The target is a bacterial NADPH-flavin oxidoreductase.

Target sequence: MLKTLIQNNRSYRRFYQDVPITREQLREWVDLARLSASAANRQPLKFALSAEPERNARIFACLGWAAYLPEWGGPAEGERPAAYIVILKDRQISANADVDSGIAAQSILLGAVEAGFGGCILASVDRKTLRTELALPDHLEILLVIALGKPRETVVIEPVGEDGDIRYWRDAEGVHHVPKRALDALIFSA

Starting binder: MVEVKVEEYPLYDIVEIKKGKRVVRLVVEYDKKRDVYFVELAEKTDKDIIINVDGRELSPIPTPDDPGVPLSKEELEELIEKVKELV

Structure prediction before any mutation:
């Protein structure tokens, strides 16, 4: 059910790299993004897909991981994503697509979770190098990278502690902790 | 003339760096436990303004993985001076 998909849609950063994701699966998840809401229905997004190991390695080299974990350099070989979807804005269609990209990313990730996979949204990107790798024309702008694979880590939701700190952290067993504010703290009653 | 304005909030500051119509706004969150400033790009008015820190381009789109680039106080001051040259 939908709530279960949302609960299972964690930002996973370690994967079973040898469990493949096919280009056809990536296309199916982009179709969910295509069917999702777009500002004024402008539909300004484009998507670059990668499921091939050599191209994945070149994309991985462009990515930064988990800024709240500064001593961690990202997943090791064998734990890296099996695929990527790069979300692009077509500047010829719209000047702004930031809201669109968030909606699209969530749709893609929920599709991946439903299929037994998972992912992470990355904005820390060497955009100059990635633009070259993807051979992008000037009018396509890199917004986000969606990293995808079969999750190889435990991620838990927990209440925000007494210090109010919302920063994710990793414990000694390697479990990733995501503090969430209480529901009643989010509801404004005017 | 380049103007720098700081808007303070309980959990973050906004540093606005402006020269005429060219504006960059940075979100700065201080982590007292780590003595680290997490810096994120909130807004830029011109697409040709590219802000790189440690080989990473600051993103105007916040994500779960990237709360911004962690900087020392000195590195934050250097970043602000760099952005003043870009506006």
């Amino acid at each position: 059910m939908l709530k279960t998909l949302i609960q299972n849609n964690r930002s996973y950063r370690r994967f079973y790299q040898d469990v493949p994701i096919t280009r056809e699966q990536l296309r199916e998840w982009v179709d969910l993004a295509r069917l999702s809401a777009s500002a004024a229905n402008r539909q300004p997004l484009k998507f670059a897909l990668s499921a091939e190991p050599e191209r994945n390695a070149r994309i991985f080299a462009c990515l930064g991981w988990a800024a709240y974990l500064p001593e961690w350099g990202g997943p090791a070989e064998g734990e890296r994503p099996a695929a990527y979807i790069v979300i692009l804005k077509d500047r010829q269609i719209s000047a702004n697509a930031d809201v669109d990209s968030g909606i699209a990313a969530q749709s893609i990730l929920l599709g991946a979770v439903e299929a037994g996979f998972g992912g992470c949204i990355l904005a820390s990107v060497d955009r100059k190098t990635l633009r070259t790798e993807l051979a992008l024309p000037d009018h396509l702008e890199i917004l986000l990278v969606i990293a995808l694979g079969k999750p190889r880590e435990t991620v838990v939701i927990e209440p925000v502690g007494e210090d109010g700190d919302i920063r994710y952290w990793r414990d000694a067993e390697g479990v990733h902790h995501v503090p969430k504010r209480a529901l009643d703290a989010l509801i404004f009653s005017a | 003339m380049v103007e720098v304005k700081v808007e303070e909030y309980p959990l973050y500051d906004i540093v606005e760096i402006k020269k005429g119509k060219r504006v960059v706004r940075l979100v700065v969150e201080y982590d007292k436990k780590r003595d680290v400033y997490f810096v994120e790009l909130a807004e830029k008015t011109d697409k040709d303004i590219i802000i790189n820190v440690d080989g990473r381009e600051l993103s105007p789109i916040p994500t779960p993985d990237d709360p911004g680039v962690p900087l020392s106080k000195e590195e934050l001051e250097e970043l602000i001076e760099k952005v003043k040259e870009l506006v």

Every structure and outcome here is a computed prediction, with no binding experiment behind it.

What does R56Y/P64E do to the binder's hold on the target? Predicted binding is about unchanged. Both positions sit in binder loops. R56 touches only target G64, while tyrosine also reaches L63, S124 and V125 and hydrogen-bonds to the L63 backbone. At binder position 64, glutamate trades proline's contact with target I121 for hydrogen bonds to S11 and Y168. The extra contacts bring no clear gain, so the starting design remains the baseline.

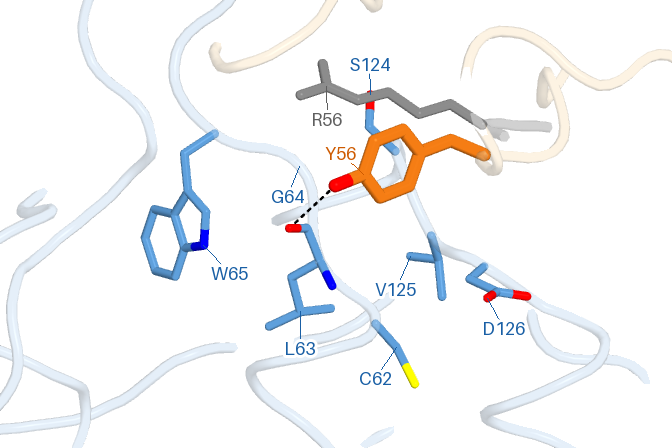
R56Y beside target L63, G64, S124 and V125, with the old side chain in gray, the new one in orange and target residues in blue. These views use one predicted model apiece and draw its polar contacts as dashes; a bond that most other predictions lack is treated as absent in the text.

Would P64E alone make the binder worse or better? Neither, in the prediction. The glutamate hydrogen-bonds to target S11 and forms a salt bridge with K180, which may just offset losing the nonpolar contact with I121. The baseline stays.

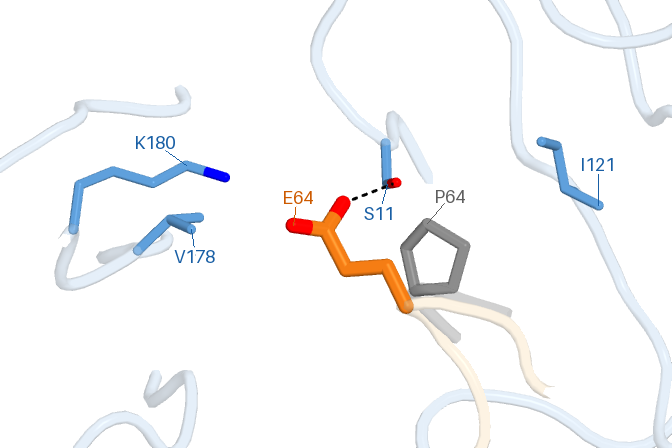
P64E with target S11, I121 and K180.

What's the verdict on I61V/D65V? Unfavourable, with weaker predicted binding. In the baseline, the binder's I61 rests against target L143 and L144, and its D65 forms a salt bridge with R13. Valine shortens the first side chain and removes the charge of the second. The variant cannot be placed reliably on the target, and either replacement could be responsible. Both are dropped.

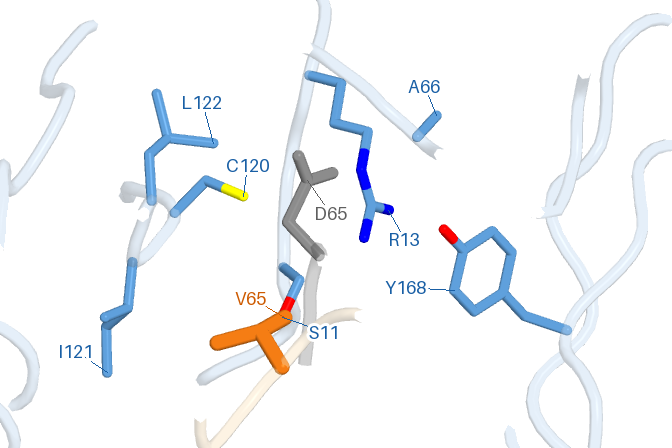
D65V with target S11, R13 and Y168.

Is the D31W variant worse at binding than the baseline? No, they're predicted to be comparable. On the binder's third strand, D31 forms a salt bridge with target R167. Tryptophan gives that up but lies against both R167 and Y68, and the binder's R34 no longer sits near the similarly charged R167. It looks like an even trade, and it is not kept.

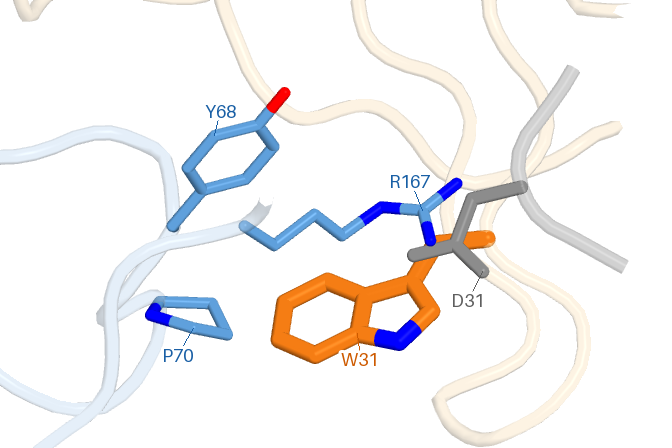
D31W with target Y68, P70 and R167.

What consequence does F38Y/R56Y have? Predicted binding becomes stronger. Position 38, on the binder's fourth strand, keeps its contact with target Y68, and Y56 again spreads across target L63, G64, S124 and V125. The binder's E29 also gains a hydrogen bond to target Y68 and a salt bridge with R167. Neither replacement is tested alone, so the credit goes to the pair, which becomes the baseline.

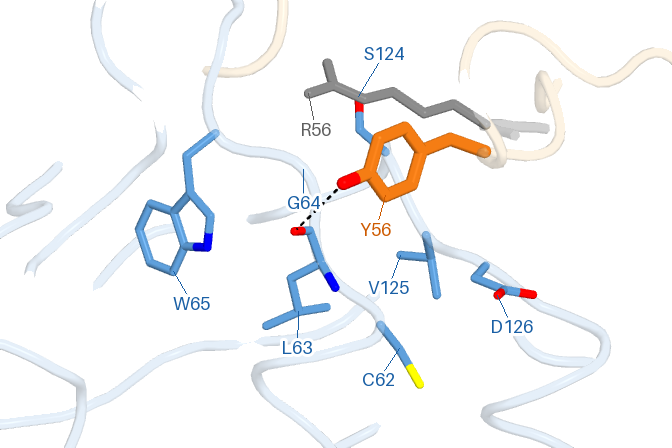
R56Y with target L63, G64, S124 and V125.

Hypothetically, would D31W/V36L make this binder worse or better? Better, the model says. W31 again lies against target Y68 and R167. On the fourth strand, V36 has no consistent partner, but the longer leucine reaches target P70. Nearby, the binder's R34 gains a salt bridge with target E71, and its Y38 hydrogen-bonds to the target's A67 backbone. Since D31W was neutral earlier, leucine may be what tips the balance, though the baseline has changed too. Both are carried forward.

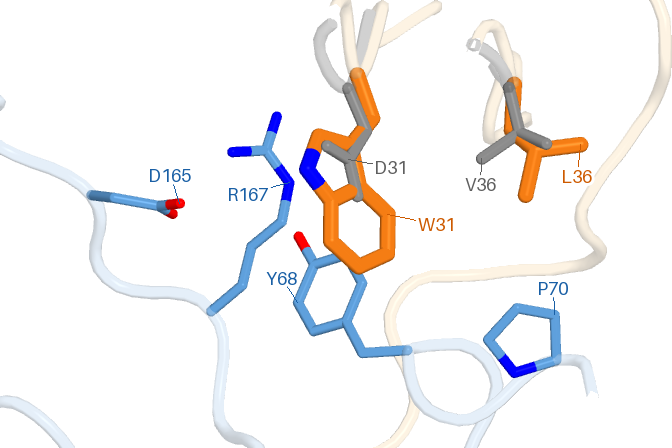
D31W/V36L with target Y68, P70 and R167.

What's the verdict on I61L? Unfavourable: computed binding weakens. Leucine touches the same target residues as isoleucine, D98, L143 and L144, so the local contacts don't explain it. Elsewhere, the backbones of binder Y30 and D65 lose hydrogen bonds to target R167 and R13, perhaps because the different branching shifts how the binder sits. I61 stays.

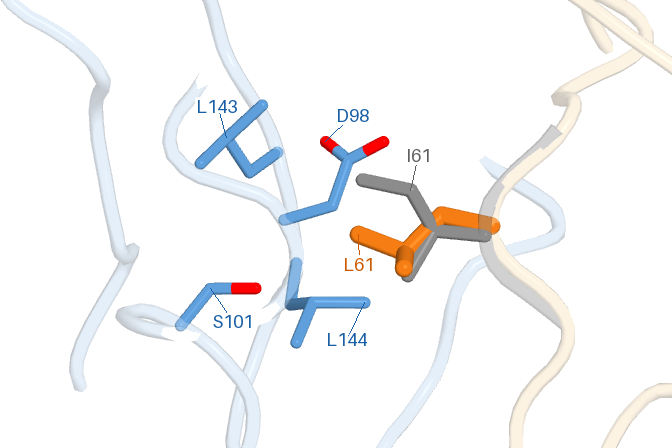
I61L with target D98, L143 and L144.

Does the D66Q variant bind worse than the baseline? Yes, it is predicted to. In the binder's loop, D66 hydrogen-bonds to the backbone of target A66. The longer, neutral glutamine bonds instead to target G64 and S124, and touches A123. Meanwhile the neighbouring D65 loses its hold on target S11. The new bonds may come at the cost of unsettling the loop, and the aspartate is retained.

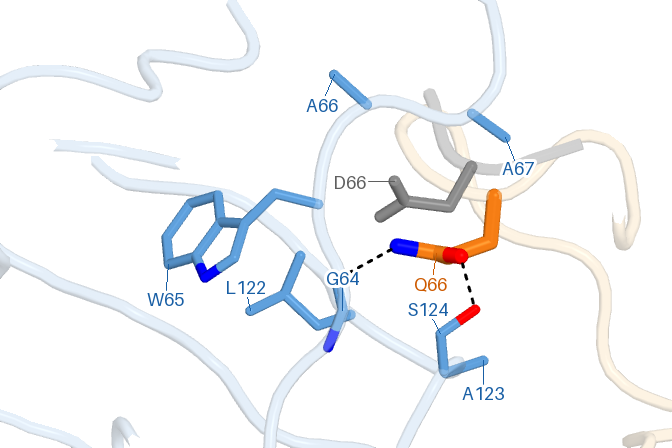
D66Q with target G64, A66, A123 and S124.

How does T63Y affect binding? It becomes much weaker in the prediction. The binder's T63 nestles against target I121, L122 and A123. Tyrosine keeps I121 and A123, loses L122 and extends to L144. A large ring probably fits poorly where the small threonine sits, so the baseline is unchanged.

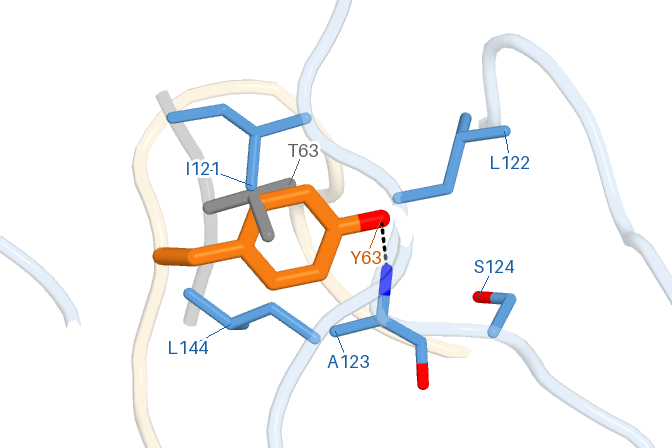
T63Y with target I121, L122, A123 and L144.

Would W31Y/R34H leave the binder worse or better? Worse, as modelled. Y31 still touches target R167 and adds a hydrogen bond to D165, but loses tryptophan's contact with Y68. In the adjoining binder loop, H34 rests on target P70 without arginine's salt bridge to E71. The binder's E29 also loses its hydrogen bond to target Y68. Either replacement could account for the decline, and neither is kept.

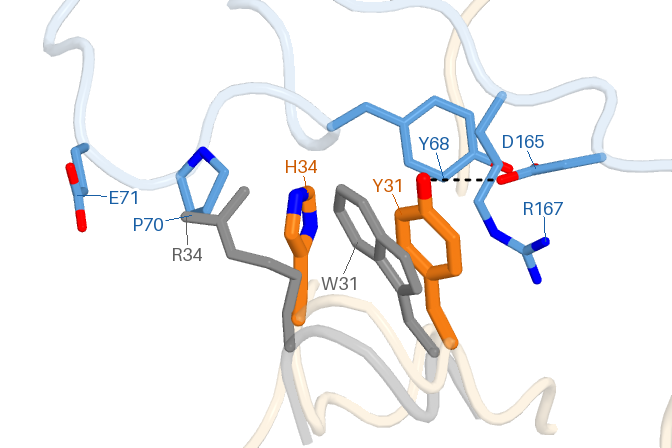
W31Y/R34H with target Y68, P70, E71, D165 and R167.

What's the verdict on P64E in the current baseline? Favourable: predicted binding improves. Glutamate again swaps target I121 for a hydrogen bond to S11, which the binder's D65 gives up. D65 in turn gains hydrogen bonds to the backbone of target A66 and A67, so replacing the rigid proline may let the loop settle more closely. The same replacement was neutral in the starting design, a reminder that the rest of the binder matters. E64 joins the baseline.

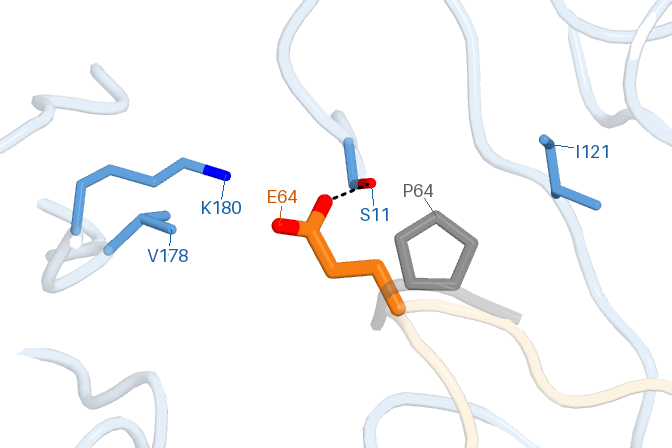
P64E with target S11, I121 and K180.

Is the D65Y variant a worse binder than the baseline? Yes, far worse by prediction. The binder's D65 pairs its charge with target R13, touches C120 and L122, and hydrogen-bonds to A66, A67 and Y168. With tyrosine, no dependable binding arrangement emerges, as in the earlier variant containing D65V. This site seems to need a compact, negatively charged side chain, and D65 stays.

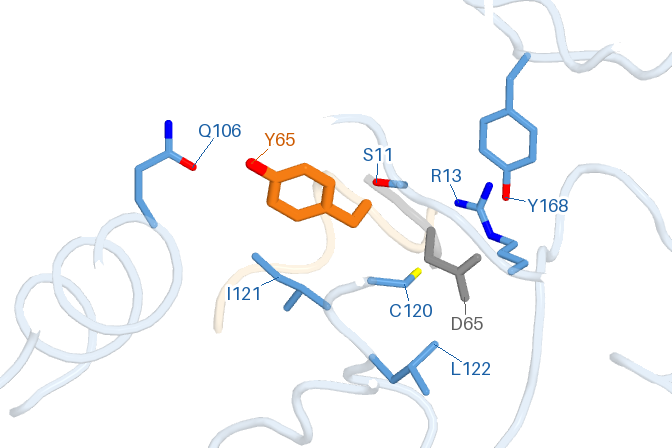
D65Y with target R13, C120, L122 and Y168.

What consequence does Y56L have? Predicted binding becomes much stronger. Leucine gives up tyrosine's hydrogen bond to target L63 and its contact with S124, keeps G64 and V125, and adds D126. A compact hydrophobic side chain may suit these target loops better than arginine or tyrosine, though the contacts don't explain so large a gain. L56 is carried forward.

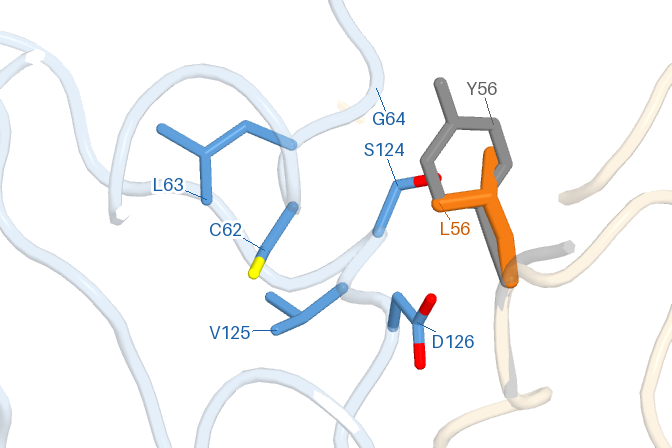
Y56L with target L63, G64, V125 and D126.

Would I61K make this binder worse or better? Much worse, according to the model. Target D98 might look like a partner for lysine, but K61 makes no lasting contact with it or with L143 and L144. A charged side chain is probably a poor match for that pair of leucines. Given the I61L result, shape seems to matter as well as hydrophobicity, and isoleucine stays.

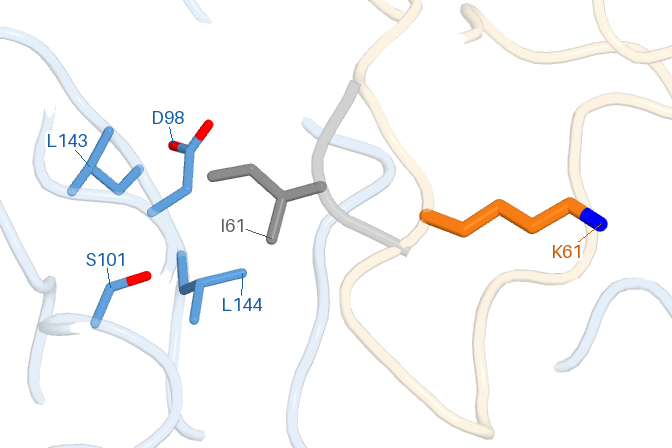
I61K with target D98, L143 and L144.

What's the verdict on T63I? Strongly unfavourable for predicted binding. Isoleucine leaves target I121 and A123 for G102 and L144. Along the same binder loop, E64 loses its hydrogen bond to target S11, and D65 its salt bridge with R13. As with tyrosine, a bigger side chain appears not to fit, and here it seems to displace the loop. T63 is retained.

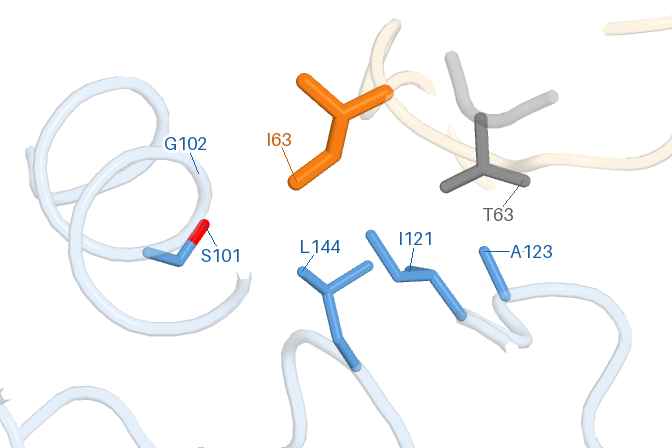
T63I with target G102, I121, A123 and L144.

Is the G55R/P67F variant worse at binding than the baseline? Yes, it is predicted to be far worse, and its position on the target becomes uncertain. The binder's G55 only grazes target V125 and D126, while its P67 lies against target A67 and Y68. Both replacements add bulk, and removing glycine or proline can change a loop's shape, but their effects can't be separated. Neither is kept.

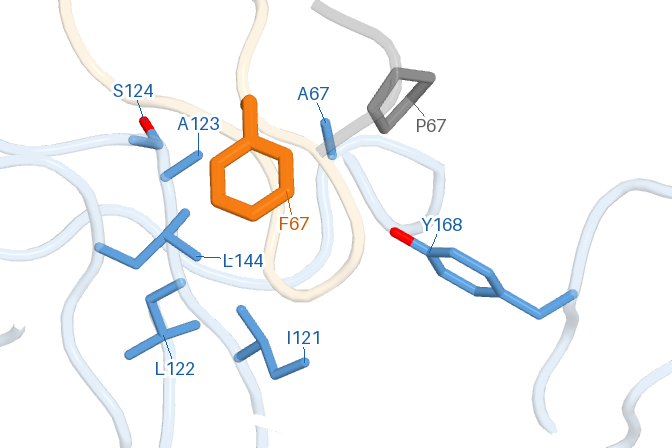
P67F near target A67 and Y168, with the variant laid onto the baseline's pose.

The best design overall is the baseline reached with Y56L, which differs from the start by D31W/V36L/F38Y/R56L/P64E. It is predicted to bind far better than the starting binder, and its interface is modelled with confidence.

Final binder: MVEVKVEEYPLYDIVEIKKGKRVVRLVVEYWKKRDLYYVELAEKTDKDIIINVDGLELSPIPTEDDPGVPLSKEELEELIEKVKELV

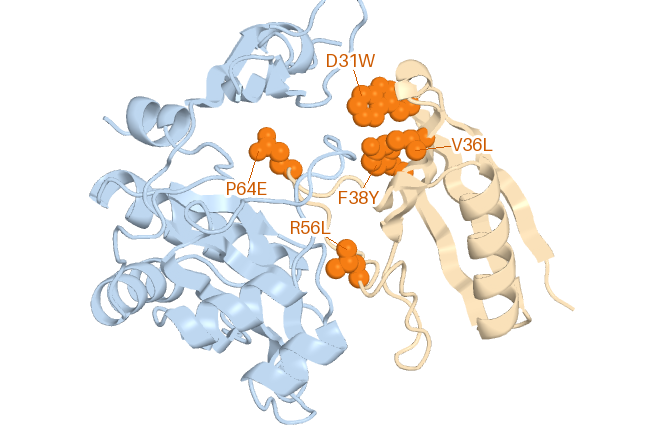
The final complex, with the target in pale blue, the binder in pale orange and side chains that differ from the start as orange spheres.

For this target, the predictions favor a closely fitted binder loop. It has isoleucine at 61 against target L143 and L144, a small threonine at 63 beside target I121 and A123, and aspartate at 65 paired with target R13. Around these, they favor glutamate at 64 for target S11, aspartate over glutamine at 66, and leucine at 56 against target G64, V125 and D126.

The binder's strands supply a second patch. There the predictions favor aromatic and hydrophobic side chains, W31, L36 and Y38, covering target Y68, P70 and R167, with binder E29 and R34 forming salt bridges to target R167 and E71. Support for this patch comes from paired replacements, so each residue's share is uncertain.

They count against extra bulk at binder position 63, a charge or even a different branching at 61, losing the aspartate at 65, and enlarging G55 and P67 together.